Mutating a nanobody against a gonococcal glycosyltransferase domain

The nanobody followed here covers a mostly helical surface, bordered by loops, on a glycosyltransferase 2-like domain-containing protein from Neisseria gonorrhoeae. The patch mixes hydrophobic side chains with polar and charged ones.

Target sequence: MQPLVSVLICAYNVEKYFAQSLAAVVNQTWRNLDILIVDDGSTDGTLAIAKDFQKRDSRIKILAQAQNSGLIPSLNIGLDELAKSGGGEIYCAHRCRRYCLPRLD

Starting nanobody: QVQLVESGGGLVQPGGSLRLSCAASGSTSGIDTMGWYRQAPGEQRESVASMFDDEYPLYADSVKGRFTISRDNAKNTVALQMNSLKPEDTAVYYCHAVRYRGKGADEYWGQGTQVTVSS

Computed backbone of the complex, before any changes:
């Protein structure tokens, strides 16, 4: 049985690459994932792509912000949300390449 | 306006194979995602396989390893190769296409093609 891994994805105006990024996460051989997408007020197709993936994969949850606030506030919003669940290891999958320390179950 | 027309459904025995095809016509420029949903009687329509752009497939866990989606953007077609079919795969299969427009999306659906897996 695979332990739960939480994946935090912060996204802002990445419509050209986002489907590739999400497909890579969804298709991981590690199947027990909790995927949180924080959309930082995107104005392009980024949020629509996220919602389309969510319709197809129930492991995906979305926090959509009304306005862009920047990467660090988005990471903090996502980490605070994941802390509510008390989940396992956390991996940050973002173009800015910030890691979050794993949380053990 | 986009029209989607499915073909390739039918009756097969368990373990058999079918290939579904869908052709898009009309205002097909900029279709971002094409794929397949299915709906068995009394159940909600569920995603089966999707091709984001022409490079990034996504499969429902129940069909992974048995079904293969392929897309030909030059012909505006998407196909679903269905191998090792099971009675649980019996459903109406719908072609589905999405065009993203800013924060939203336009969705298009075919009329559906019946797939029946039965001895």
């Amino acid at each position: 049985m695979q332990p739960l891994v939480s994946v935090l994805i912060c996204a802002y105006n990445v419509e050209k690459y986002f489907a590739q990024s999400l497909a890579a996460v969804v298709n991981q051989t590690w199947r027990n994932l909790d995927i949180l997408i924080v959309d930082d007020g995107s104005t392009d197709g980024t949020l629509a792509i996220a919602k389309d993936f969510q319709k197809r994969d129930s492991r995906i949850k979305i926090l959509a912000q009304a306005q862009n606030s920047g990467l660090i506030p988005s990471l903090n919003i996502g980490l605070d949300e994941l802390a509510k669940s008390g989940g396992g290891e956390i991996y940050c999958a973002h173009r800015c390449r910030r890691y979050c320390l794993p949380r053990l179950d | 306006q986009v029209q989607l027309v499915e073909s390739g459904g039918g009756l097969v025995q368990p373990g058999g194979s079918l290939r579904l095809s869908c052709a898009a016509s009309g205002s097909t420029s900029g279709i971002d995602t094409m794929g397949w949903y299915r709906q068995a009687p009394g159940e909600q329509r569920e995603s089966v396989a999707s091709m984001f752009d022409d490079e990034y497939p996504l499969y429902a866990d129940s069909v992974k390893g048995r079904f293969t989606i392929s897309r030909d953007n030059a012909k505006n077609t998407v196909a679903l190769q269905m191998n090792s079919l099971k009675p649980e795969d019996t459903a109406v299969y719908y072609c589905h296409a999405v065009r993203y427009r800013g924060k939203g999306a336009d969705e298009y659906w075919g009329q559906g093609t019946q797939v029946t897996v039965s001895s």

All structures and outcomes here come from computation, and none from a binding measurement. Each step mutates the reference, meaning the best design so far, and is compared with it. Residues are numbered sequentially along each chain, with no antibody numbering scheme.

Step 1. What do R101T and E107H do in the binder's CDR3 loop? Arg101 has no steady contact, while Glu107 forms a salt bridge with target Lys55. Prediction: this variant binds much more weakly, with no reliable placement on the target. Losing the bridge may matter, but the two mutations cannot be separated. The starting design remains the reference.

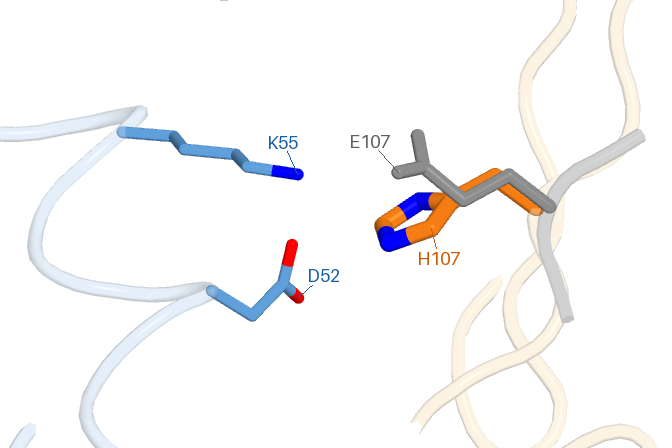
E107H near target Asp52 and Lys55, with the old side chain gray, the new one orange and target residues blue, as in all close-ups. Dashes in these pictures mark polar contacts in a single prediction; some don't hold up in repeat predictions, and the text doesn't count them.

Step 2. How does the binder respond to D32N in CDR1 and G102A in CDR3? Asp32 has no steady partner, and Gly102 grazes target Thr43, Asp44, Gly45 and Ala48. Prediction: binding is tighter. Ala102 rests against target Asp44 and Asn32 still has no partner, while binder Ser50 loses its packing against target Arg56. The added methyl group or the removal of a negative charge could be responsible. Both mutations enter the reference.

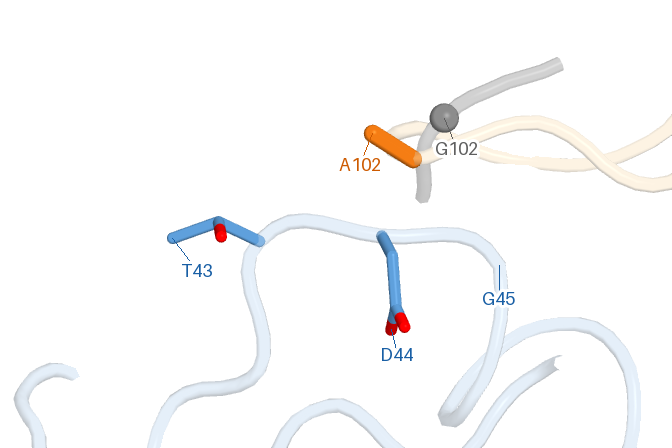
G102A beside target Thr43, Asp44 and Gly45.

Step 3. What follows from F52Y and E55D in CDR2? Phe52 nestles against target Ala19, Phe53 and Arg56, whereas Glu55 has no lasting contact. Prediction: much weaker binding, and no dependable pose. Tyrosine adds a hydroxyl that may be hard to accommodate in this largely hydrophobic spot, though E55D could also contribute.

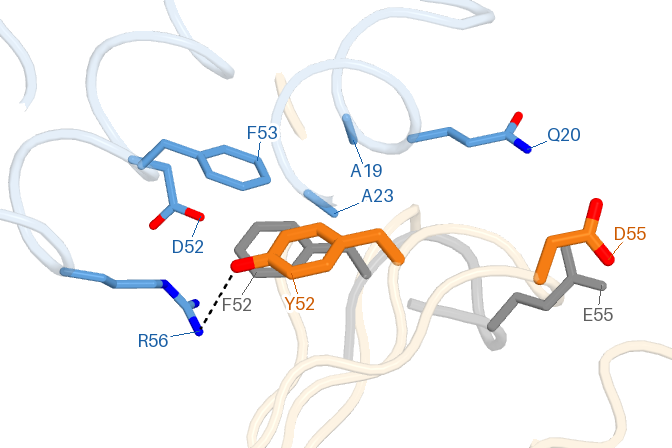
F52Y and E55D, with target residues including Ala19, Phe53 and Arg56.

Step 4. What about D53G and L58Q, also in CDR2? Asp53 brushes target Ala19 and Gln20, and Leu58 lies against target Val26, Phe53 and Arg56. Prediction: the variant binds far more weakly, and its position is uncertain. Glutamine brings a polar amide to a greasy contact and glycine may loosen the loop, so either could be the cause.

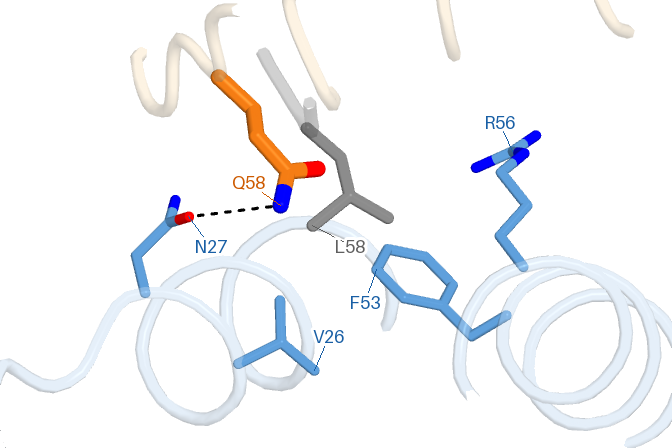
L58Q among target Val26, Asn27, Phe53 and Arg56.

Step 5. How do F52Y and E107H fare together? They alter the binder's ring against target Ala19, Phe53 and Arg56, and its salt bridge to target Lys55. Prediction: the pair binds much more weakly, without a trustworthy pose. Two separate contacts change at once, so neither mutation can be singled out.

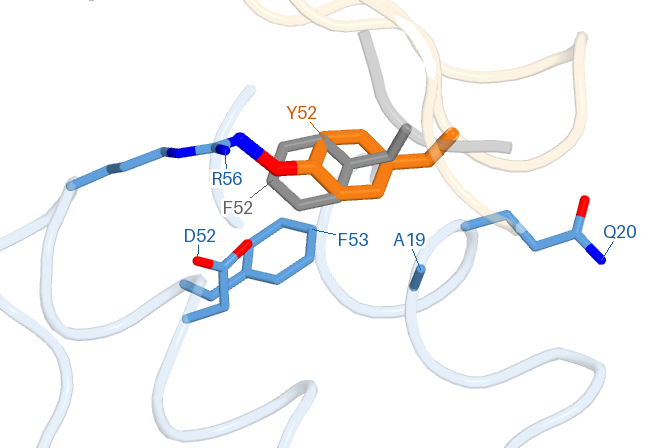
F52Y near target Ala19, Gln20, Asp52, Phe53 and Arg56.

Step 6. What does Y100N do alone? In CDR3, Tyr100 covers target Ala48, Ile49 and Asp52, and hydrogen bonds to that aspartate. Prediction: binding becomes far weaker, and no convincing complex emerges. Asparagine can form hydrogen bonds, but it probably lacks the reach and broad surface that tyrosine offers this helix.

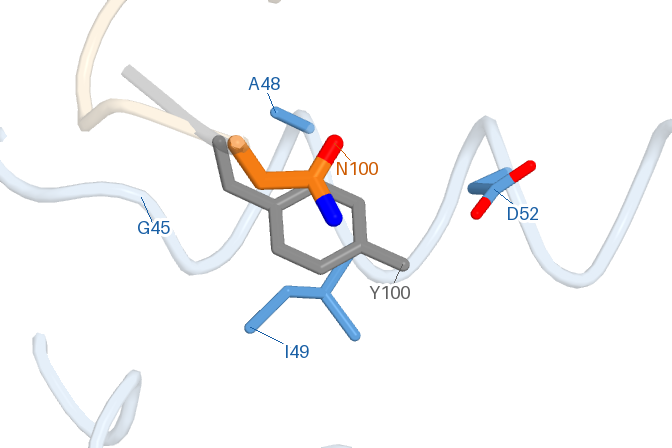
Y100N laid onto the earlier design's pose, with target Gly45, Ala48, Ile49 and Asp52.

Step 7. What happens when F52Y joins D53G? Phe52 sits against target Ala19, Phe53 and Arg56, and its neighbor Asp53 lightly touches target Ala19 and Gln20. Prediction: this design binds much more weakly and has no settled pose. If the hydroxyl is a poor fit, extra flexibility next door does not appear to compensate.

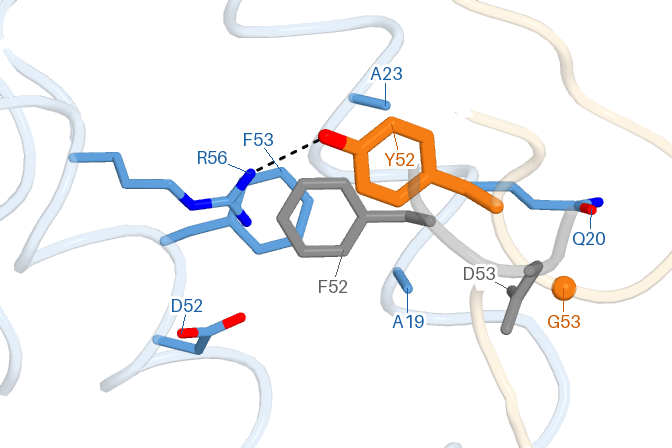
F52Y and D53G, with target residues including Ala19, Gln20 and Phe53.

Step 8. And if F52Y comes with R101T? Phe52 contacts target Ala19, Phe53 and Arg56, while Arg101 in this reference skims target Asp44, Gly45 and Ala48. Prediction: weaker binding, in a shifted pose. Tyr52 now meets target Ala19, Gln20 and Ala23, and Thr101 keeps the same faint contacts. Binder Asp53 gains a hold on target Gln20, and binder Tyr56 reaches target Ala24. However, three hydrogen bonds disappear, from binder Ser50, Tyr56 and Pro57 to target Arg56, Gln20 and Asn27 respectively. The ring's departure from target Phe53 and Arg56 suggests that tyrosine fits poorly there.

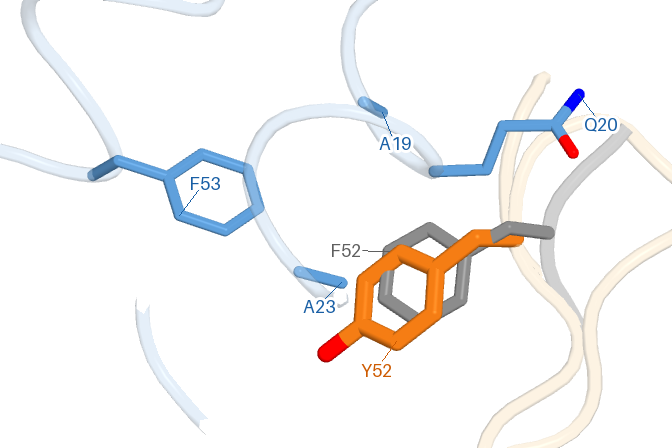
F52Y with the old binder laid onto the new pose, near target Ala19, Gln20, Ala23 and Phe53.

Step 9. What comes of combining I31L with F52Y? Ile31 in CDR1 has no regular partner, and Phe52 occupies its site by target Ala19, Phe53 and Arg56. Prediction: the combination binds far more weakly, and its placement is unreliable. F52Y is the likelier cause because it changes a direct contact, although leucine might reshape CDR1.

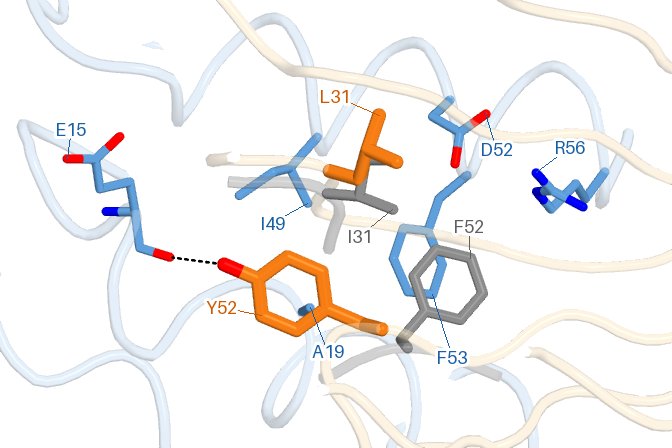
F52Y and I31L, with target residues including Ala19, Ile49 and Phe53.

Step 10. How do S50N and F52E affect CDR2? Ser50 hydrogen bonds to target Arg56, and Phe52 touches that arginine along with target Ala19 and Phe53. Prediction: much weaker binding, with no clear docking position. Glutamate could in principle pair with arginine, but it probably serves the hydrophobic neighbors badly. The larger asparagine may also disturb the hydrogen bond.

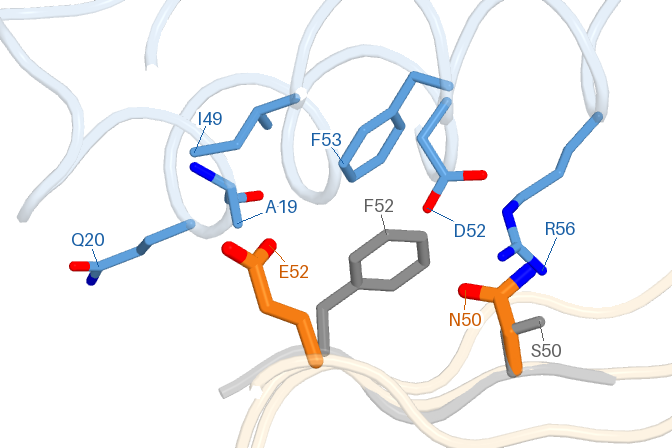
F52E and S50N laid onto the earlier design's pose, with target residues including Ala19, Phe53 and Arg56.

Step 11. What is the effect of D53L with L58M? Asp53 just reaches target Ala19 and Gln20, while Leu58 contacts target Val26, Phe53 and Arg56. Prediction: this version binds more weakly. Leu53 finds no steady partner, and Met58 keeps all three of leucine's partners and adds target Asp57. The extra contact is not enough, perhaps because methionine is more flexible or because Leu53 leaves a greasy side chain unused.

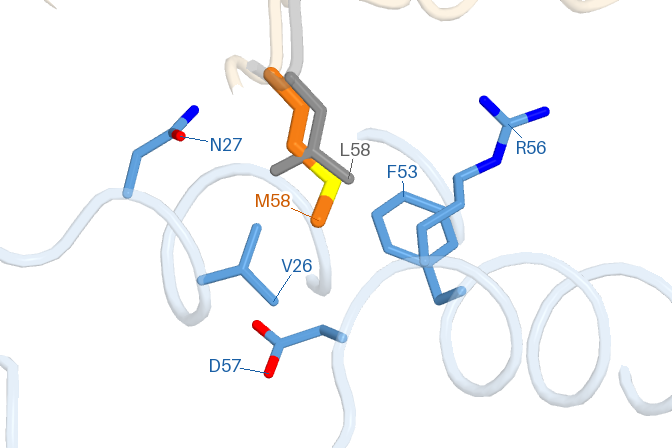
L58M among target Val26, Asn27, Phe53, Arg56 and Asp57.

Step 12. What do T33S in CDR1 and R101F in CDR3 bring? Thr33 grazes target Asp52 and Arg56, and Arg101 brushes target Asp44, Gly45 and Ala48. Prediction: binding is much weaker, and the pose is undetermined. Such light contacts do not explain so large a change, which may involve loop shape.

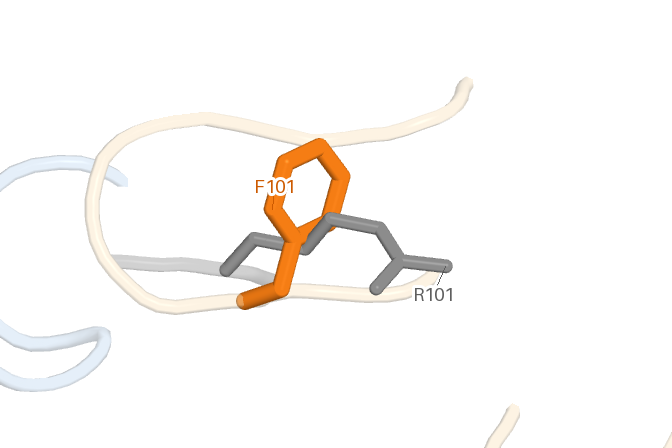
R101F, with no target residue close enough to be drawn.

Step 13. What if A102G restores the original glycine while E107D shortens an acid? Ala102 leans on target Asp44, and Glu107 pairs with target Lys55. Prediction: the binder holds more weakly. Gly102 makes a backbone hydrogen bond with target Gly45, and binder Ser50 and His96 gain contacts with target Arg56, but Asp107 hardly reaches the lysine. The lost methyl group, the lost salt bridge or both may outweigh those gains.

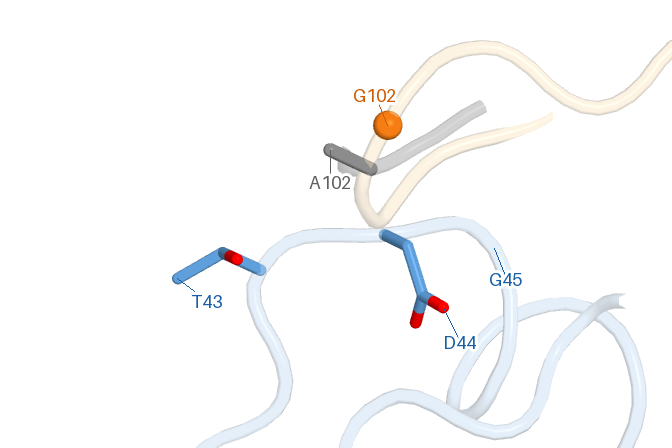
A102G beside target Thr43, Asp44 and Gly45.

Step 14. How does CDR3 take Y100F and G104R? Tyr100 covers target Ala48 and Ile49 and hydrogen bonds to target Asp52, while Gly104 skims target Ala48. Prediction: weaker binding, in a different pose. Phe100 now lies against target Leu75, Leu79 and Cys92, and Arg104 contacts target Asn76 and forms a salt bridge with target Asp80. Removing the hydroxyl or adding a bulky arginine could each disfavor the original site.

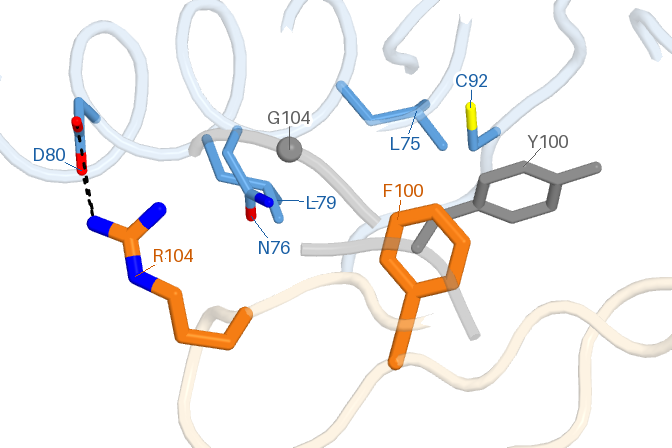
Y100F and G104R with the old binder laid onto the new pose, near target Leu75, Asn76, Leu79, Asp80 and Cys92.

Step 15. What do R101T and E107H do in a reference carrying Asn32 and Ala102? Arg101 lightly touches target Asp44, Gly45 and Ala48, and Glu107 bridges to target Lys55. Prediction: the pair binds more tightly. Thr101 keeps those light contacts, and His107 hydrogen bonds to target Asp52. Binder Phe52 adds target Ala23, and binder Asp53 engages target Tyr17 and the Ala19 backbone, though the same three hydrogen bonds vanish as in step 8. Histidine may suit the nearby aspartate better than another acid does. Yet this pair is predicted to bind much more weakly in step 1, so its effect seems to depend on the background, in a way the contacts leave unexplained. Both mutations are carried forward.

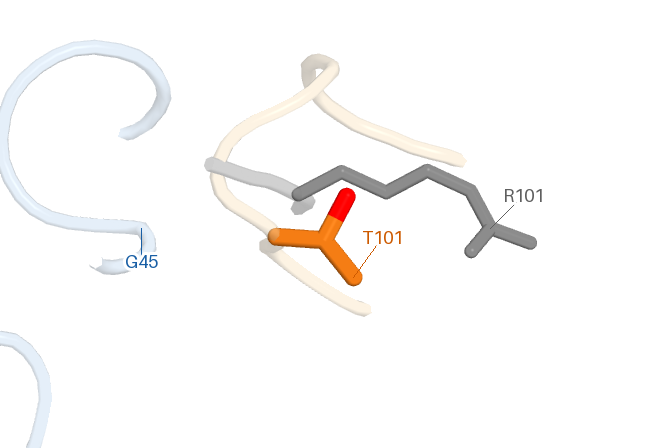
R101T near target Gly45.

Step 16. What does V98A change by itself? Val98 in CDR3 makes only glancing contact with target Asp52. Prediction: tighter binding. Ala98 has no steady partner, but binder Ser47 and Ser50 gain hydrogen bonds to target Arg56, and binder Lys64 gains one to target Asn27. The benefit looks indirect, with the smaller side chain perhaps letting the nanobody settle into place. V98A joins the reference.

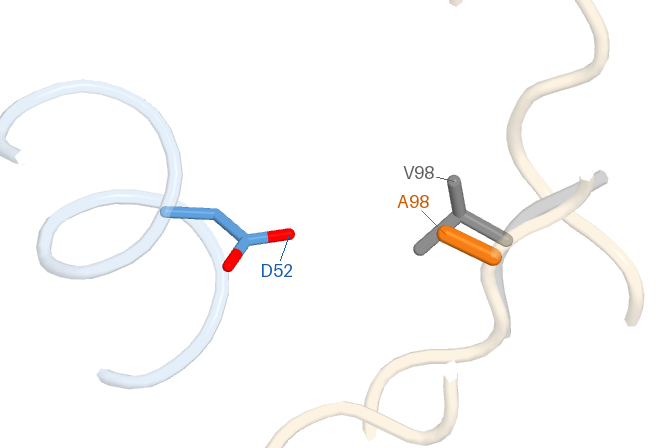
V98A near target Asp52.

Step 17. What does F52Y do on its own? Phe52 now sits against target Ala19, Ala23, Phe53 and Arg56. Prediction: the variant binds far more weakly, with no credible pose. Here the change traces to one added hydroxyl, which probably crowds the site or is buried without a partner. That fits the weaker predicted binding of every earlier F52Y combination.

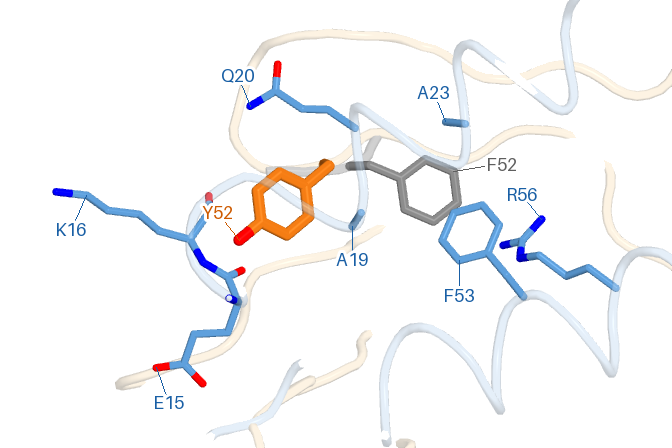
F52Y laid onto the earlier design's pose, with target residues including Ala19, Ala23, Phe53 and Arg56.

The best design is the reference from step 16, carrying D32N, V98A, R101T, G102A and E107H. It is predicted to bind much more tightly than the start, with moderate confidence in its modelled interface.

Final nanobody: QVQLVESGGGLVQPGGSLRLSCAASGSTSGINTMGWYRQAPGEQRESVASMFDDEYPLYADSVKGRFTISRDNAKNTVALQMNSLKPEDTAVYYCHAARYTAKGADHYWGQGTQVTVSS

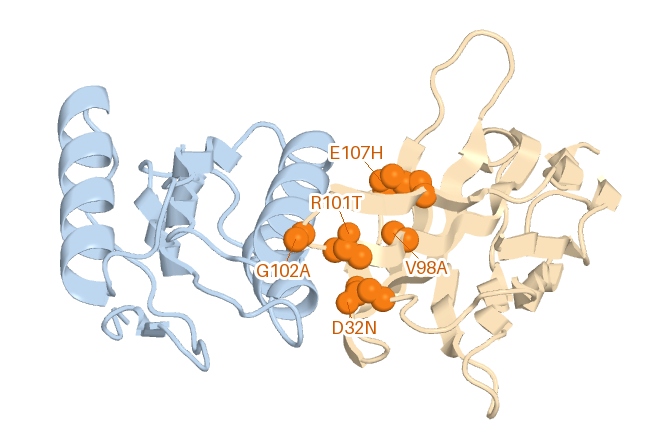
The whole final complex, with the target pale blue, the binder pale orange and side chains that differ from the start shown as orange spheres.

For this target, the predictions favor two aromatic anchors on the binder: phenylalanine at 52 against target Ala19, Ala23, Phe53 and Arg56, and tyrosine at 100 covering target Ala48 and Ile49 while hydrogen bonding to target Asp52.

Around them, the favored design uses polar partners. Binder Tyr37, Ser47 and Ser50 hydrogen bond to target Arg56, binder Tyr56 and Lys64 to target Asn27, and binder Asp53 to the target's Gln20 backbone. In CDR3, the predictions prefer a small alanine at 98. Alanine at 102 against target Asp44 and histidine at 107 toward target Asp52 also feature, though each arrives with a second mutation.

The clearest things to avoid are tyrosine at binder position 52 and asparagine at 100. Glutamate at 52 and replacements for binder Asp53 or Leu58 are also disfavored, but on the evidence of paired mutations only.